Researcher: The binder covers a mostly helical patch of rabbit interleukin-4, where leucines and a tyrosine lie among positively charged side chains.

The target is: RRGDIILPEVIKTLNILTERKTPCTKLMIADALAVPKNTTEREAVCRAATALRQFYLHHKVSWCFKEHGELGDLRLLRGLDRNLCSMAKLSNCPGKEARQTTLEDFLDRLKTAMQEKYSKRQS

The starting minibinder, 72 residues long, is: ITAQDVKDAAKASGLSKDAQDALLRRGRRVMRQKGRELTEDDALMVLLDVDVDNPQFGVSEKQLYDTVKRLQ

The two are predicted to dock like this:
């Protein structure tokens, strides 16, 4: 099943990204994981993917990764975005006027959520 | 930035012919969808999309960096 291989890959990518302590992970991203409790898991995942896409497409952000020689992190973020969209099976879920958090905190919380999702599927 | 510019930058950076062709095709598609030439951000997205969608192309971090630098 396609979903079985995507979630492990998402977790692998998040492990790599959260282990890096780079200056660009201090940049701010929309806190798309702070969603209402009645939000579906699929919508929450889709909003996270949308926030990541808007984050790394911002010129200031892409410039940061270029100047620090961290374009490998950009490729990982793009792959993460694509995999999250695939899991959600939704193409665009824009958040509006969301609070901001650091990319580092966002990825840590996303990793925890995906690990919890994976643990439930293993049972 | 044209789709040809992205392909040429990739060629100069050592990306495979298949990667170059994919970049040209995607770049042309994006230009058509937007009705304009690519901004630097558009070109970066074209590059990242082709790279992520085609792991078999084996694009290295150095190749990505070199290509982006040539497009500035």
């Amino acid at each position: 099943r396609r979903g079985d291989i995507i979630l492990p890959e998402v977790i692998k990518t998040l492990n790599i990204l959260t282990e890096r302590k780079t200056p660009c992970t201090k940049l701010m991203i929309a806190d798309a994981l702070a969603v209402p409790k009645n939000t579906t898991e699929r919508e929450a995942v889709c909003r996270a993917a949308t926030a990541l896409r808007q984050f790394y497409l911002h010129h200031k952000v892409s410039w940061c990764f270029k100047e620090h020689g961290e374009l490998g992190d950009l490729r990982l973020l793009r792959g993460l975005d694509r995999n999250l969209c695939s899991m959600a099976k939704l193409s665009n879920c824009p958040g509006k006027e969301a609070r901001q958090t650091t990319l580092e905190d966002f990825l840590d919380r996303l990793k925890t959520a995906m690990q919890e999702k994976y643990s439930k599927r293993q049972s | 930035i044209t789709a040809q510019d992205v392909k040429d930058a990739a060629k100069a950076s050592g990306l495979s012919k298949d990667a170059q062709d994919a970049l040209l095709r995607r770049g042309r598609r994006v230009m058509r969808q937007k009705g304009r030439e690519l901004t630097e951000d558009d070109a970066l997205m074209v590059l990242l999309d082709v790279d992520v969608d085609n792991p078999q192309f084996g694009v290295s971090e150095k190749q990505l960096y070199d290509t982006v630098k040539r497009l500035q």

How do they meet?

Modeller: The binder's third and fourth helices lay nonpolar side chains against target Y56, L57, L71 and L74, while acidic residues on the third pair with target R75, R78 and R82. Every structure and binding effect here is a computer prediction, not a measurement. Each trial is compared with the working design, the best so far.

Researcher: What does L44T+M45Y do on the third helix?

Modeller: Predicted affinity decreases. L44 only grazes target S62 and L74, whereas T44 hydrogen-bonds to target K66. Y45 keeps methionine's contacts with target Y56, L57 and R78 and adds a hydrogen bond to the Y56 backbone. These gains leave the decline unexplained.

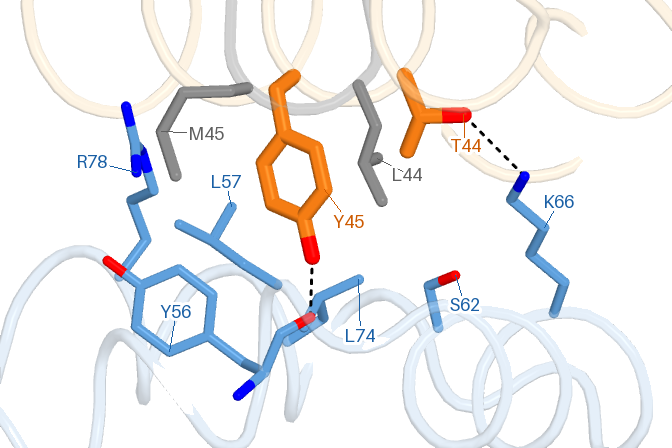
L44T+M45Y, with old side chains gray, new ones orange and target residues, including Y56 and K66, blue. The close-ups each come from a single predicted structure, whose polar contacts are dashed; only those that persist from model to model count as bonds in the text.

Researcher: And M45F+V68F?

Modeller: Predicted affinity is essentially unchanged, so the starting design stays. F45 rests on target Y56 but loses L57 and R78. On the fourth helix, F68 meets target K66 and L71, just as valine does.

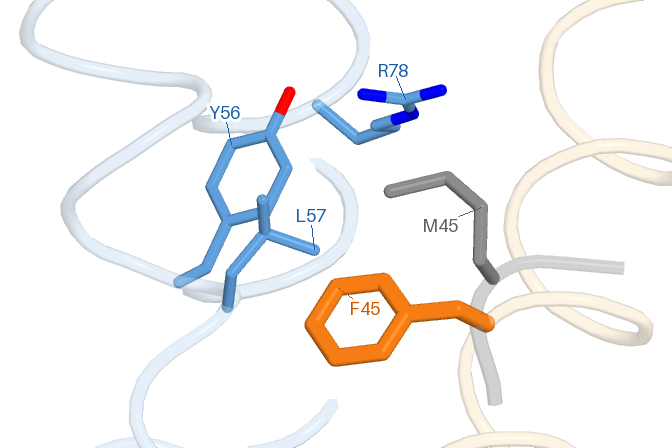
M45F beside target Y56, L57 and R78.

Researcher: What about L48N, on the third helix?

Modeller: It is predicted to destabilize the complex greatly. L48 lies against target L74, R75 and R78, and with asparagine the binder cannot be placed reliably. Leucine probably supplies nonpolar packing against the target's leucine and arginine stems that a polar amide cannot replace.

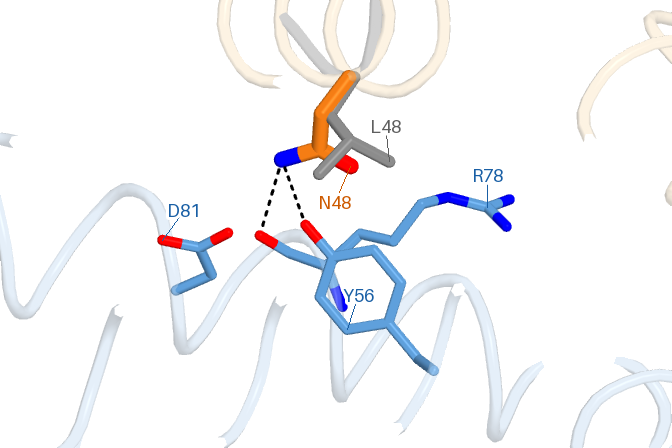
L48N with target Y56, R78 and D81, the old binder overlaid on the new pose.

Researcher: How does M45F+Y65Q fare?

Modeller: This pair is predicted to bind slightly more tightly and becomes the working design. F45 touches target Y56 and L57, though not R78. On the fourth helix, Q65 keeps tyrosine's contact with target L71 and adds a hydrogen bond to the backbone of target G69, in a loop. Neither substitution can be credited alone.

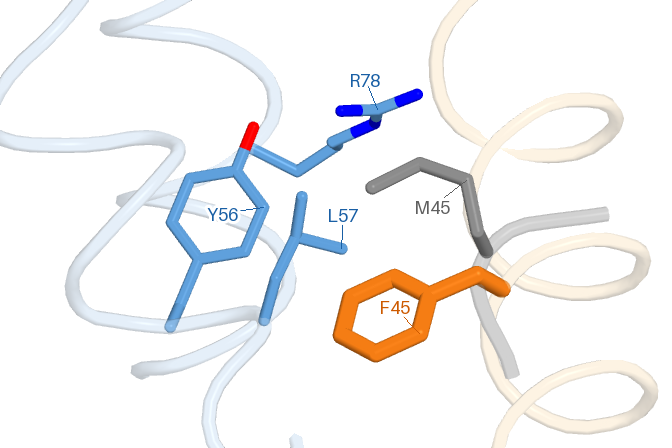
M45F with target Y56, L57 and R78.

Researcher: What happens with D51L+T67I?

Modeller: Predicted affinity increases, and both are carried forward. On the third helix, D51's salt bridge to target R75 gives way to leucine packing against the same arginine, whose hydrocarbon stem can accommodate a nonpolar neighbour. Binder position 67 makes no lasting target contact either way, though an indirect contribution is possible.

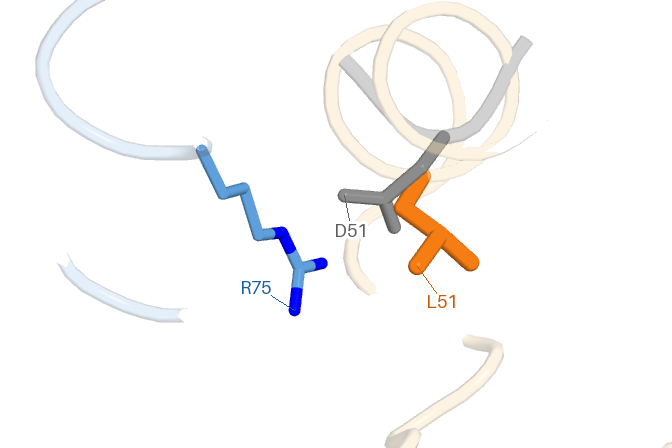
D51L beside target R75.

Researcher: And E61N, on the fourth helix?

Modeller: It is expected to enhance affinity greatly, and joins the working design. E61 lies along target G69, E70 and L71, hydrogen-bonding to the backbone from E70 to G72. N61 instead sits against target G72 and hydrogen-bonds to R75, while binder V59 and L64 also gain contact with that arginine. The shorter side chain may let this region settle around it.

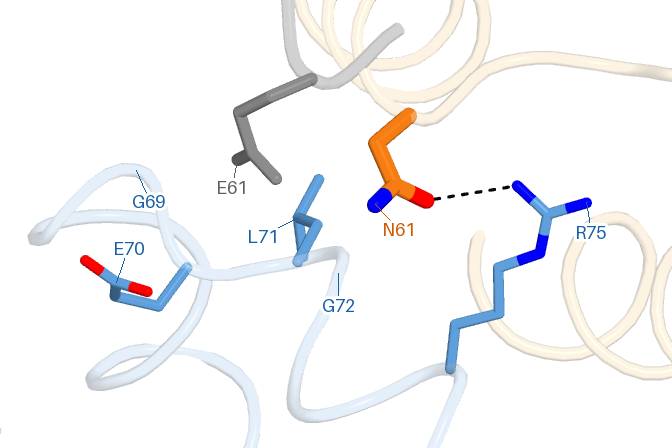
E61N among target G69, E70, L71, G72 and R75.

Researcher: What is the effect of E40T?

Modeller: The predicted effect is neutral, and E40 stays. This third-helix glutamate forms a salt bridge with target K66, which threonine hardly reaches, so that pairing seems dispensable.

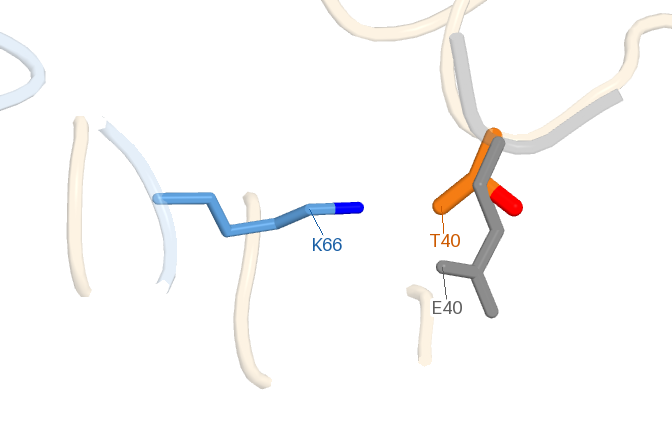
E40T beside target K66.

Researcher: What about L51D?

Modeller: The binder is predicted to bind much more weakly. Aspartate restores the salt bridge to target R75, but leucine's packing goes, as do contacts elsewhere with target H59, L71 and G72. Because I67 remains, this trial isolates position 51 and suggests that covering the arginine is worth more here than pairing with its charge.

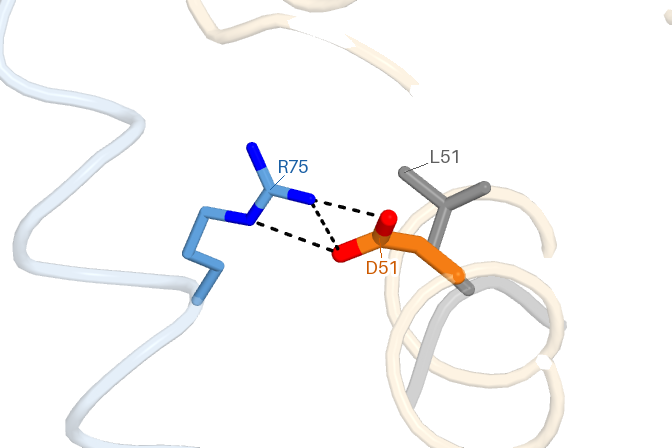
L51D with target R75.

Researcher: How does F45D+Q65N compare?

Modeller: The predicted effect is strongly negative. D45 trades phenylalanine's packing against target Y56, L57 and S62 for a salt bridge with R78. N65 hydrogen-bonds to the target G69 backbone but lacks glutamine's contact with L71. Lost nonpolar contact is a plausible cause, at either position or both.

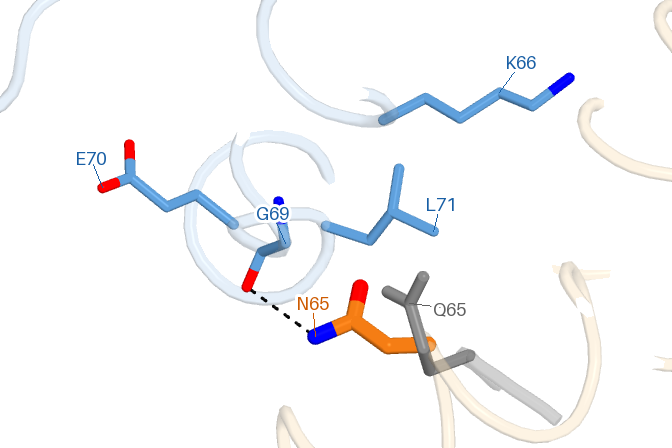
Q65N with target K66, G69, E70 and L71.

Researcher: And D49W+L64V?

Modeller: Predicted affinity decreases sharply. In the working design, third-helix D49 forms salt bridges with target R78 and R82, and fourth-helix L64 leans on target L71 and R75. The variant has no dependable binding arrangement. Lost charge, tryptophan's bulk or valine's shorter reach could each be responsible.

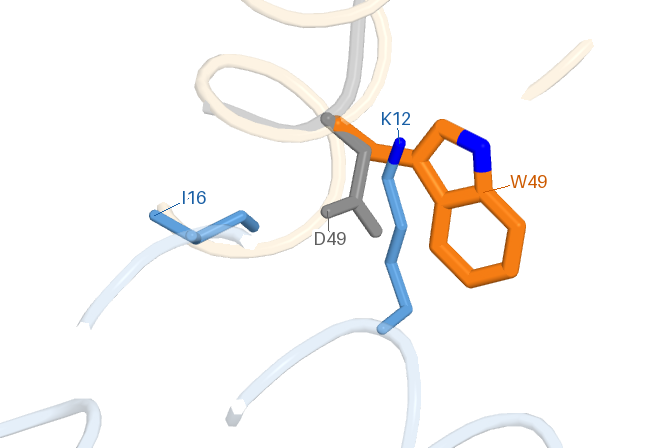
D49W with target K12 and I16, the old binder superimposed on the new pose.

Researcher: What does N61D do?

Modeller: It is predicted to bind about as tightly, so N61 stays. Aspartate keeps the contact with target G72 and turns the hydrogen bond to R75 into a salt bridge. Since aspartate shares glutamate's charge yet performs like asparagine, side-chain length appears to matter more than charge here.

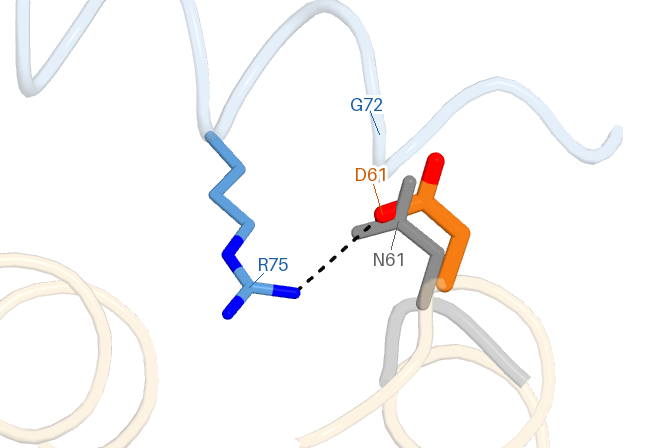
N61D beside target G72 and R75.

Researcher: What comes of R26W+L44V?

Modeller: The pair is expected to reduce affinity. On the second helix, W26 removes a positive charge near target R82 but finds no steady contact. V44 only skims target L71 and L74, against which leucine now packs. Both trials replacing L44 fare worse, hinting that its reach matters, but neither isolates it.

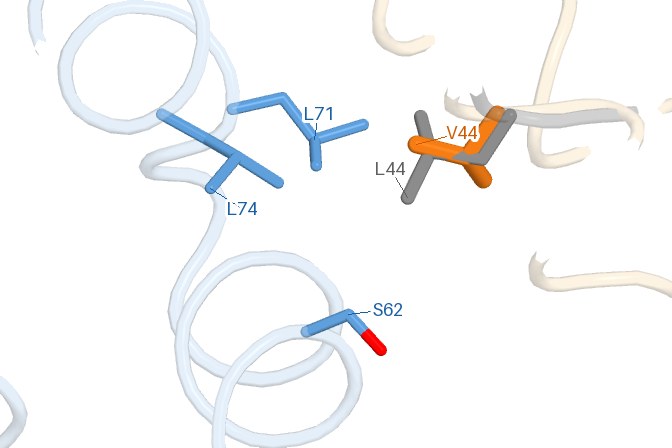
L44V with target S62, L71 and L74.

Researcher: And L64Q?

Modeller: This substitution is predicted to destabilize the complex severely. Leucine's packing against target L71 and R75 dwindles to glancing contact with glutamine, and binder D41 loses contacts with target H59 and S62. The site appears to need a nonpolar side chain.

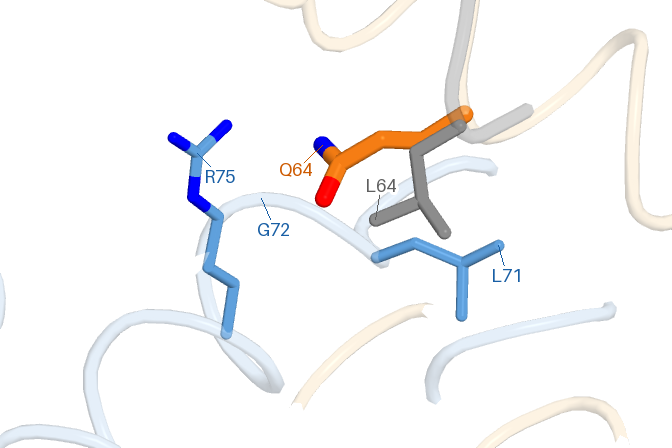
L64Q among target L71, G72 and R75.

Researcher: What about D41S+D49S, on the third helix?

Modeller: It is expected to reduce affinity greatly. D41 hydrogen-bonds to target H59 and S62, and D49 pairs with target R78 and R82. With serines, the binder's placement is uncertain. These short, neutral side chains probably cannot sustain those interactions, though their separate effects are unknown.

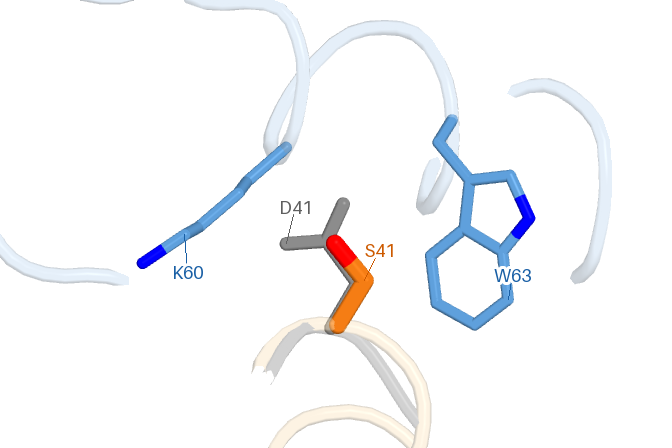
D41S with target K60 and W63, the old binder overlaid on the new pose.

Researcher: Which design is best overall?

Modeller: The one carrying M45F+D51L+E61N+Y65Q+T67I, which has a confidently modelled interface and is predicted to bind much more tightly than the start.

Its sequence is: ITAQDVKDAAKASGLSKDAQDALLRRGRRVMRQKGRELTEDDALFVLLDVLVDNPQFGVSNKQLQDIVKRLQ

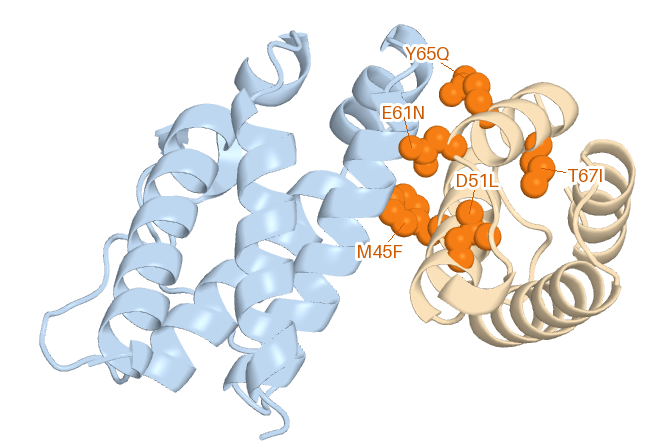
The final complex, with the target pale blue, the binder pale orange and side chains that differ from the start as orange spheres.

Researcher: So what does this target want from a binder?

Modeller: The predictions favor surrounding target R75 and nearby L71 and L74 with leucines at binder positions 48, 51 and 64, plus a short polar partner for R75, asparagine or aspartate, at 61. Single substitutions support each of these choices.

With less certainty, because the evidence comes from paired substitutions, they favor leucine at binder position 44, a large nonpolar residue at 45 against target Y56 and L57, and glutamine at 65. The same caution applies to aspartate at 41, facing target H59 and S62, and at 49, facing target R78 and R82.

They disfavor polar replacements for the binder's leucines at 48, 51 and 64, and the longer glutamate at 61. Although this target surface is positively charged, they argue against giving up nonpolar packing to gain a salt bridge.